# Substitutions in a minibinder against a lipocalin-like protein

The target was a lipocalin-like domain-containing protein from the FCB group.

Target sequence: MLKRTMVSVLTLVAAMGCSDRLSQMQDACRGTWELASRELVDGRTISPPMIEGVMHWEPIDARKAHVSMTVVREDGGKQMVDHAASTYEISTSAITRKRHALIQRGYRDREGATLSHYVRAKTEKGKASIEGGQITYHHAAKDVAGGTLPGDDGYTEIFGDGVMTATYAGTFKDTWRRIK

Starting binder sequence: SLKEKAKEFARKMSVDELIFIYFNGKDAVLDFFKELFAEMGATEEERNASEDKKALIFKSAYEEVIEERKQ

In silico complex, binder last:
């Protein structure tokens, strides 16, 4: 009797602690974020107005958030546009991203500025952690046919003190700052 | 070889264009090869290579071309 009661109380306390931690994670991520800089794999760092980005993280409940991102990059009179709309679901140890829409226009798009490609729901899973006021989300690469494919190499997002860094393996690292 | 064609075609592109293709993954890589085949031609075997094989070939060519640009 007492052992079952003690286990129940301990379980409830642990759940309350996880709920408080989860609220802290949502609070650290919520808001409107502006892209401050992108470090490219070739060593260049670019910043506004050569690249501009806005991201919104809007919690919808304790575990879920609507997240949207738009990045525009201009180079040599050519333009790249990347827009993603997703639902993130988080715990203190995990993150799931469901992509609802992806709109991209690349440097090699057809003349006439056509809307390219991926409007496709895709669910991806990753890890989450909280250490020293930082929140890390890591989406690990998945092997296909014995190797990691381009675009599936994984990425890491680190949130803390109104700054977020997003590292996309093999391509670039972005620094974001919260403006609201 | 398909890899050497991929490197030759990639050398005609800016680093930003290559990064965009790599970042956007398999479908962007397949578009890269569609354009490559249109410009440089391809054998039947090259055209029929699996999507995964094309992706791995692009990744290898990408890494080598990016390294060339760092010099």
């Amino acid at each position: 009797m007492l052992k079952r009661t003690m286990v129940s109380v301990l379980t409830l306390v642990a759940a309350m602690g996880c709920s408080d931690r989860l609220s802290q994670m949502q609070d650290a991520c919520r808001g409107t974020w502006e892209l401050a800089s992108r470090e490219l794999v070739d060593g260049r760092t670019i910043s506004p107005p050569m690249i501009e980005g806005v991201m919104h993280w809007e919690p919808i409940d304790a575990r879920k958030a609507h997240v949207s991102m738009t990045v525009v990059r201009e180079d040599g009179g050519k333009q790249m546009v990347d827009h993603a709309a997703s639902t993130y679901e988080i715990s203190t140890s995990a993150i799931t991203r469901k992509r609802h829409a992806l709109i991209q226009r690349g440097y090699r798009d057809r003349e006439g500025a056509t809307l390219s490609h991926y409007v496709r729901a895709k669910t991806e899973k990753g890890k989450a952690s909280i250490e020293g006021g930082q929140i890390t989300y890591h989406h690990a690469a998945k092997d296909v046919a014995g190797g990691t494919l381009p675009g599936d190499d994984g990425y890491t997002e680190i949130f803390g003190d109104g700054v977020m860094t997003a590292t996309y393996a093999g391509t670039f690292k972005d620094t974001w700052r919260r403006i609201k | 070889s398909l890899k050497e064609k991929a490197k030759e075609f990639a050398r005609k592109m800016s680093v930003d264009e290559l990064i965009f293709i790599y970042f956007n993954g398999k479908d962007a890589v397949l578009d890269f090869f569609k354009e490559l085949f249109a410009e440089m031609g391809a054998t039947e075997e090259e055209r029929n290579a699996s999507e995964d094989k094309k992706a791995l070939i692009f990744k290898s060519a990408y890494e080598e071309v990016i390294e060339e640009r760092k010099q």

All structures and binding outcomes here were predicted computationally, and none was measured.

## 1. Asp16 to Phe

Asp16 to Phe, placed in the starting binder as the first reference, shifted predicted binding very unfavorably. In helix 2, Asp16 had formed salt bridges with target Arg44 and Arg73, despite the like charge of nearby Asp75. The variant had no reliable pose, plausibly because a neutral ring could not replace that charge pairing. It was dropped.

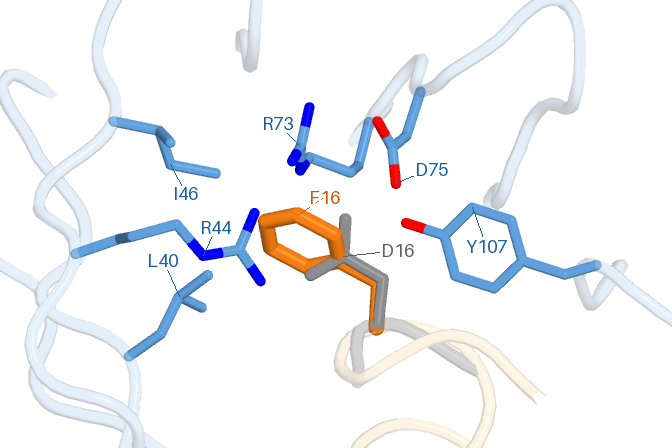
Binder Asp16 (gray) to Phe (orange), overlaid on the reference pose, with target residues including Arg44, Arg73 and Asp75 in blue. In every panel, a dashed line is a polar contact in that particular model; the text follows the consensus of the predictions, so the two can differ.

## 2. Asp16 to Trp

Asp16 to Trp on the binder sent predicted binding far below the reference. This variant could not be placed confidently either. A larger aromatic surface apparently did not make up for the carboxylate facing the target's arginines, and Asp16 stayed.

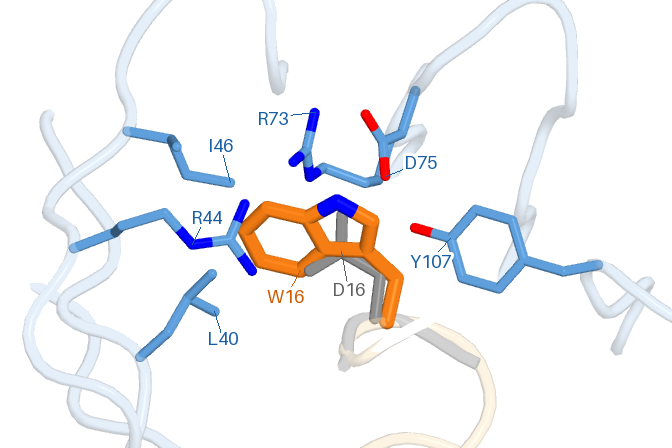
Binder Asp16 to Trp, overlaid on the reference pose near target Arg44, Arg73 and Tyr107.

## 3. Ala10 to Met

Versus the reference, Ala10 to Met was predicted to bind better. Neither side chain at this helix 1 position touched the target steadily. Elsewhere, binder Val29 gained packing against target Leu149, and binder Leu56 against target Pro150. The longer hydrophobic side chain may have helped indirectly by adjusting how the binder's helices fitted together. This variant became the reference.

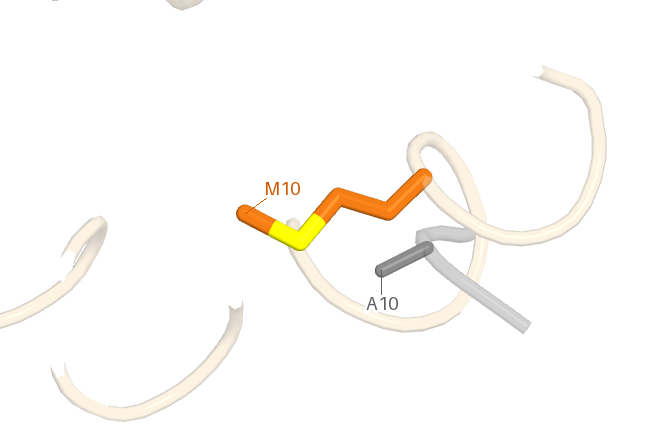
Binder Ala10 to Met, with no target residue close enough to draw.

## 4. Glu17 to Leu

Placing Glu17 to Leu in the reference caused a large unfavorable shift in modelled binding. Glu17, in helix 2, had rested against target Tyr107 and Arg108, whereas the variant's pose was uncertain. An acidic side chain probably suited the neighboring arginine better than a hydrocarbon did. Glu17 was kept.

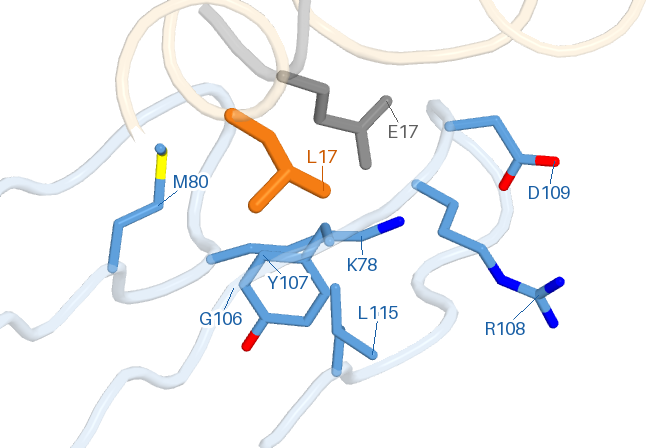
Binder Glu17 to Leu, with target Lys78, Tyr107 and Arg108.

## 5. Ile66 to Tyr

With Ile66 to Tyr on the binder, computed binding fell steeply from the reference. Ile66, in helix 5, had lain against Val41 and Asp42 in a target loop. No dependable pose emerged with tyrosine, whose long, rigid side chain may have fitted poorly there. The substitution was discarded.

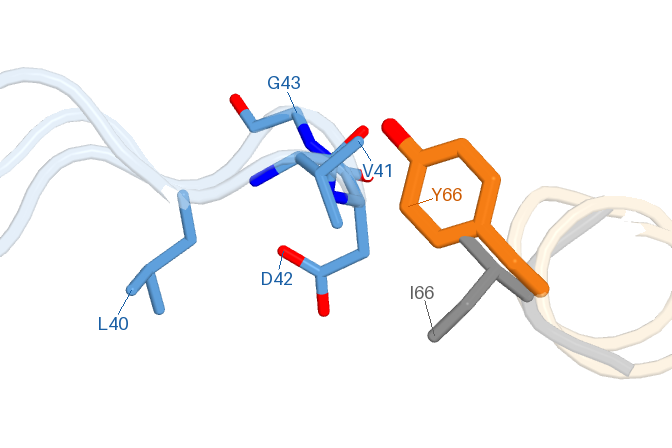
Binder Ile66 to Tyr, overlaid on the reference pose beside target Val41 and Asp42.

## 6. Val15 to Arg

Compared with the reference, Val15 to Arg was predicted to bind far worse. Val15, in helix 2, had packed against target Asp42. Arginine could in principle pair with that aspartate, but the variant had no trustworthy placement. Its bulk, or repulsion from target Arg44, may have interfered. Val15 stayed.

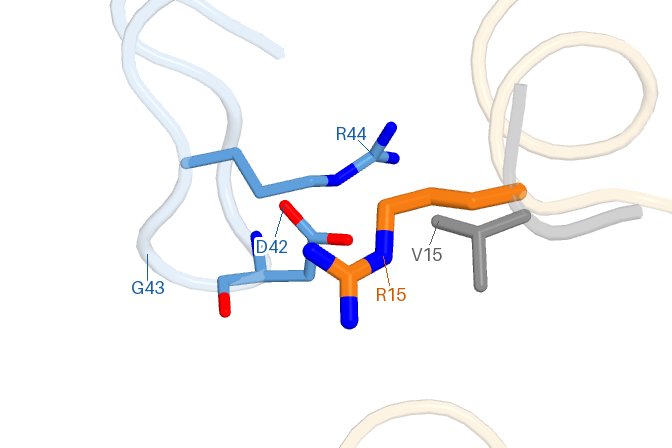
Binder Val15 to Arg, overlaid on the reference pose near target Asp42, Gly43 and Arg44.

## 7. Phe23 to Asp

Phe23 to Asp, introduced into the reference, moved predicted binding sharply downward. The helix 2 ring had nestled against target Tyr168 and Phe172. Aspartate instead made a salt bridge and a backbone hydrogen bond with target Lys142. Binder Lys26 gained contact with target Gly146, while binder Tyr22 lost contact with target Gly170. The new polar interactions seemed a poor exchange for aromatic packing, and the reference stood.

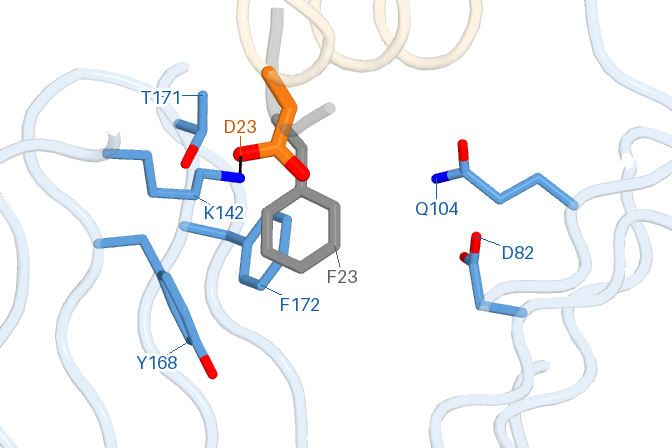
Binder Phe23 to Asp, with target Lys142, Tyr168 and Phe172.

## 8. Lys70 to His

Lys70 to His on the binder raised predicted binding above the reference. Both residues, in the C-terminal loop, leaned on target Asp42. With histidine, binder Gln71 gained a backbone-to-backbone hydrogen bond with that aspartate, and binder Phe20 gained packing against target Gly106. The shorter, less flexible side chain may have helped seat the tail along the target loop. This became the reference, carrying Met10 and His70.

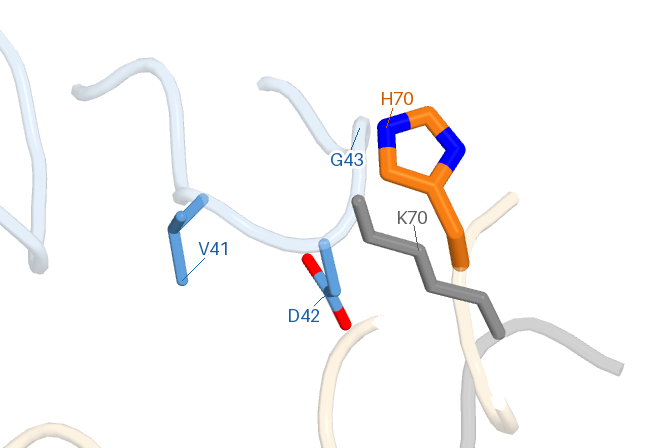
Binder Lys70 to His, beside target Val41, Asp42 and Gly43.

## 9. Lys59 to Val

Against the new reference, Lys59 to Val was expected to bind much worse. Lys59, in helix 5, had formed a salt bridge with target Asp152. Valine has neither the reach nor the charge for this, which may explain why no reliable pose was found. Lys59 was retained.

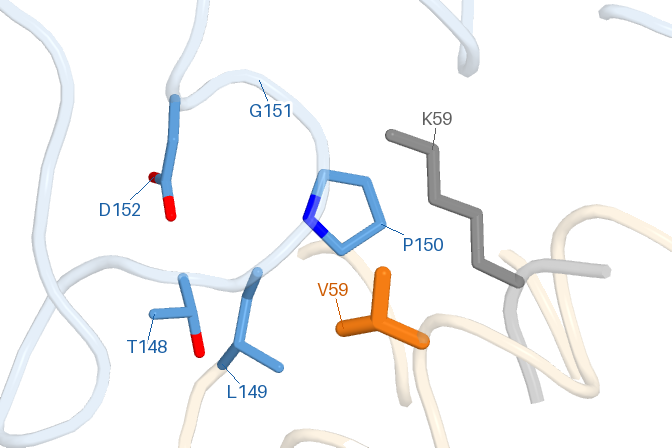
Binder Lys59 to Val, with target Leu149, Pro150 and Asp152.

## 10. Ala28 to Pro

Ala28 to Pro, when placed in the reference, shifted modelled binding strongly for the worse. Ala28 had no persistent target contact, and the variant's placement was uncertain. Proline lacks a backbone amide hydrogen and may have distorted helix 3 next to binder Val29, which touched target Leu149. It was not carried forward.

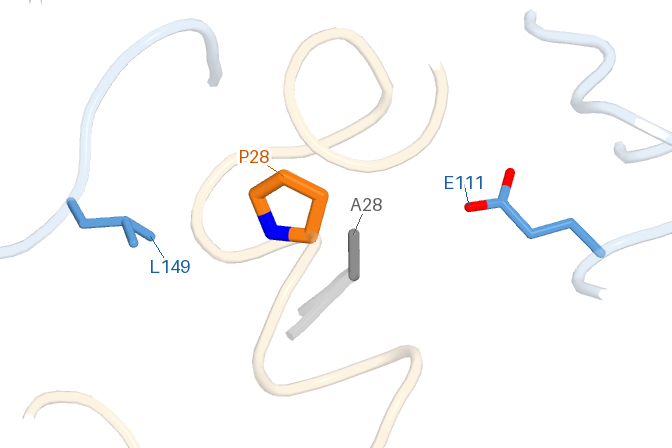
Binder Ala28 to Pro, overlaid on the reference pose with target Glu111 and Leu149.

## 11. Phe9 to Leu

With Phe9 to Leu on the binder, predicted binding was down from the reference. Neither residue at this helix 1 position engaged the target consistently, so the contacts did not explain the step. The ring may have supported the binder's own fold, and it was kept.

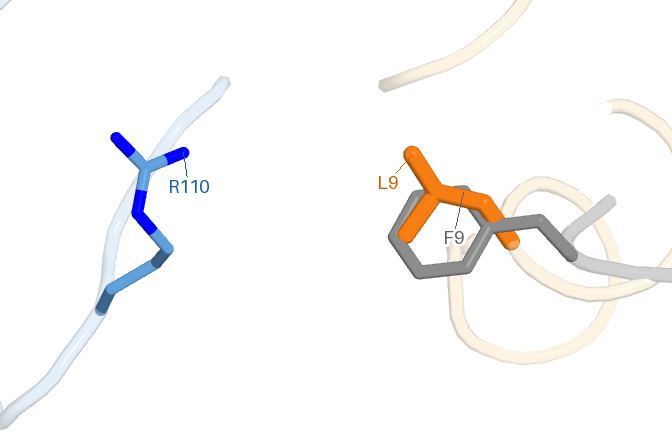
Binder Phe9 to Leu, with target Arg110.

## 12. Phe32 to His

Relative to the reference, Phe32 to His was computed to bind worse. This helix 3 position had no lasting target contact before or after, and a new contact between binder His70 and target Gly43 did not account for the decline. A smaller, more polar ring may have loosened packing within the binder. Phe32 stayed.

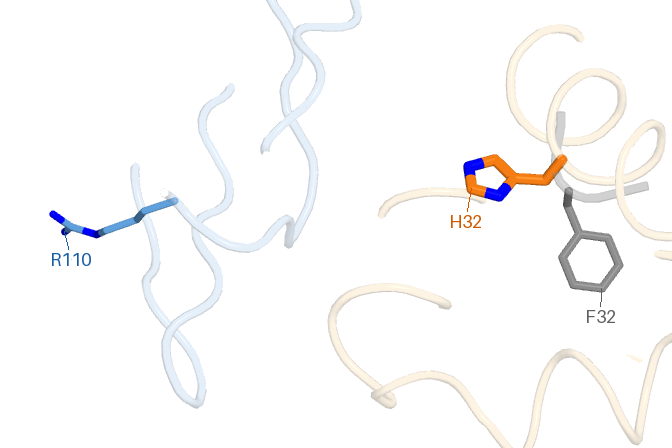
Binder Phe32 to His, with target Arg110.

## 13. Phe23 to Leu

Putting Phe23 to Leu into the reference shifted predicted binding unfavorably. Leucine still met target Tyr168 and Phe172. Binder Asp27 and Ala28 gained packing against target Tyr118, and binder Asp31 hydrogen-bonded to it, but binder Val29 lost target Leu149. Together with the larger loss in step 7, this suggested that a hydrophobic side chain did part of the job and an aromatic ring did it better. Phe23 was retained.

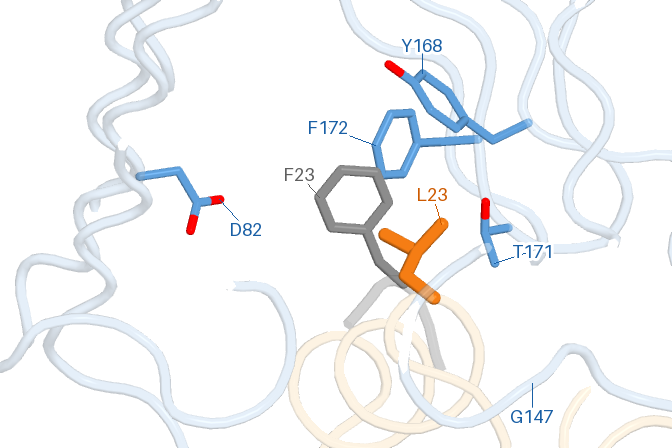
Binder Phe23 to Leu, with target Tyr168, Thr171 and Phe172.

## 14. Asp16 to Phe

Asp16 to Phe, now on the binder carrying Met10 and His70, left predicted binding far below the reference. Asp16 had still been paired with target Arg44 and Arg73, and its replacement again gave no convincing pose. The gains elsewhere had apparently not made those salt bridges dispensable, and the reference was unchanged.

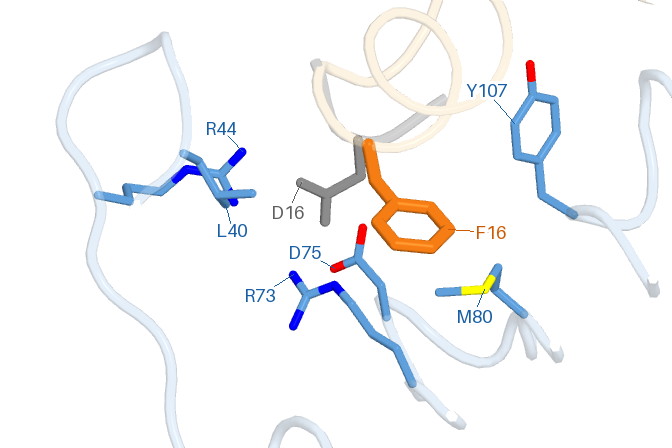
Binder Asp16 to Phe, overlaid on the reference pose near target Arg44, Arg73 and Met80.

## 15. Phe32 to Asn

Versus the reference, Phe32 to Asn was predicted to bind far worse. Phenylalanine had made no steady target contact, and asparagine only grazed target Leu115. The binder shifted on the target, and its Tyr22 lost both packing and a hydrogen bond with target Asp152. As in step 12, a smaller polar residue may have undermined the fold supporting the interface, this time more severely. The substitution was dropped.

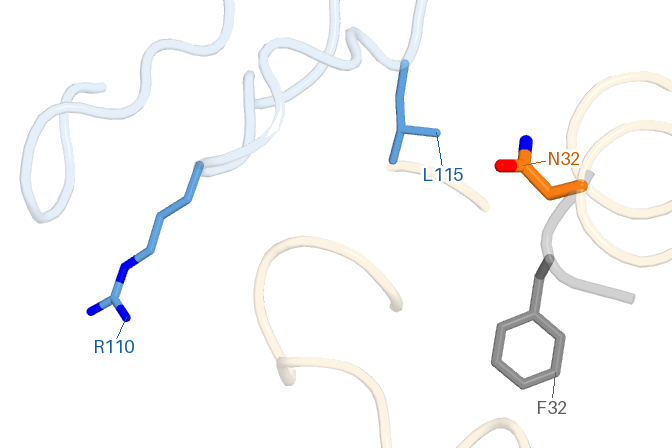
Binder Phe32 to Asn, with target Arg110 and Leu115.

## 16. Glu17 to Trp

Glu17 to Trp, placed in the reference, produced a large unfavorable shift in predicted binding. Here Glu17 had contacted only target Tyr107, and the variant could not be positioned reliably. That contact alone did not explain so large a loss, but the similar result with leucine suggested a site ill suited to hydrophobic replacements. Glu17 stayed.

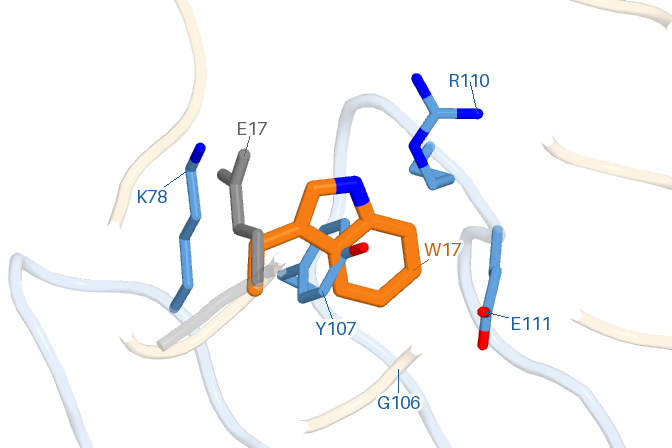
Binder Glu17 to Trp, overlaid on the reference pose near target Lys78, Tyr107 and Arg110.

## The final design and what the predictions favored

The best design combined Ala10 to Met with Lys70 to His and was predicted to bind far better than the start, with a confidently modelled interface.

Final binder sequence: SLKEKAKEFMRKMSVDELIFIYFNGKDAVLDFFKELFAEMGATEEERNASEDKKALIFKSAYEEVIEERHQ

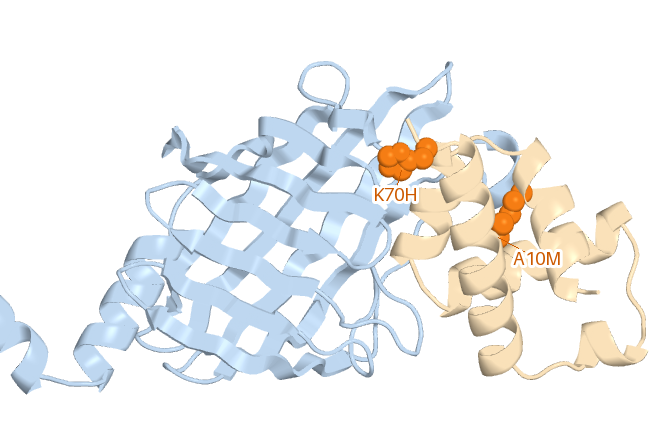
The whole final complex, with the target pale blue, the binder pale orange and binder Met10 and His70 as orange spheres.

Binder helix 2 carried much of the modelled interface. The predictions favored an acid at position 16, facing target Arg44 and Arg73, and glutamate at 17, beside target Tyr107. They also favored compact valine at 15 against target Asp42, and an aromatic ring at 23 against target Tyr168 and Phe172. Binder Ile19, Phe20 and Tyr22 added packing, and binder Asn24 hydrogen-bonded to target Gln104, but these positions were never varied.

Toward the binder's C-terminus, the predictions preferred a long, positive side chain at 59 for target Asp152, branched isoleucine at 66 for target Val41, and histidine over lysine at 70 beside target Asp42. Away from direct contact, they favored large hydrophobic residues at binder positions 9, 10 and 32, probably as support for the fold.

The changes to avoid in the binder, by these predictions, were hydrophobic replacements for the charges at 16, 17 and 59, arginine at 15, tyrosine at 66, proline at 28, and smaller or more polar substitutes for the phenylalanines at 9, 23 and 32.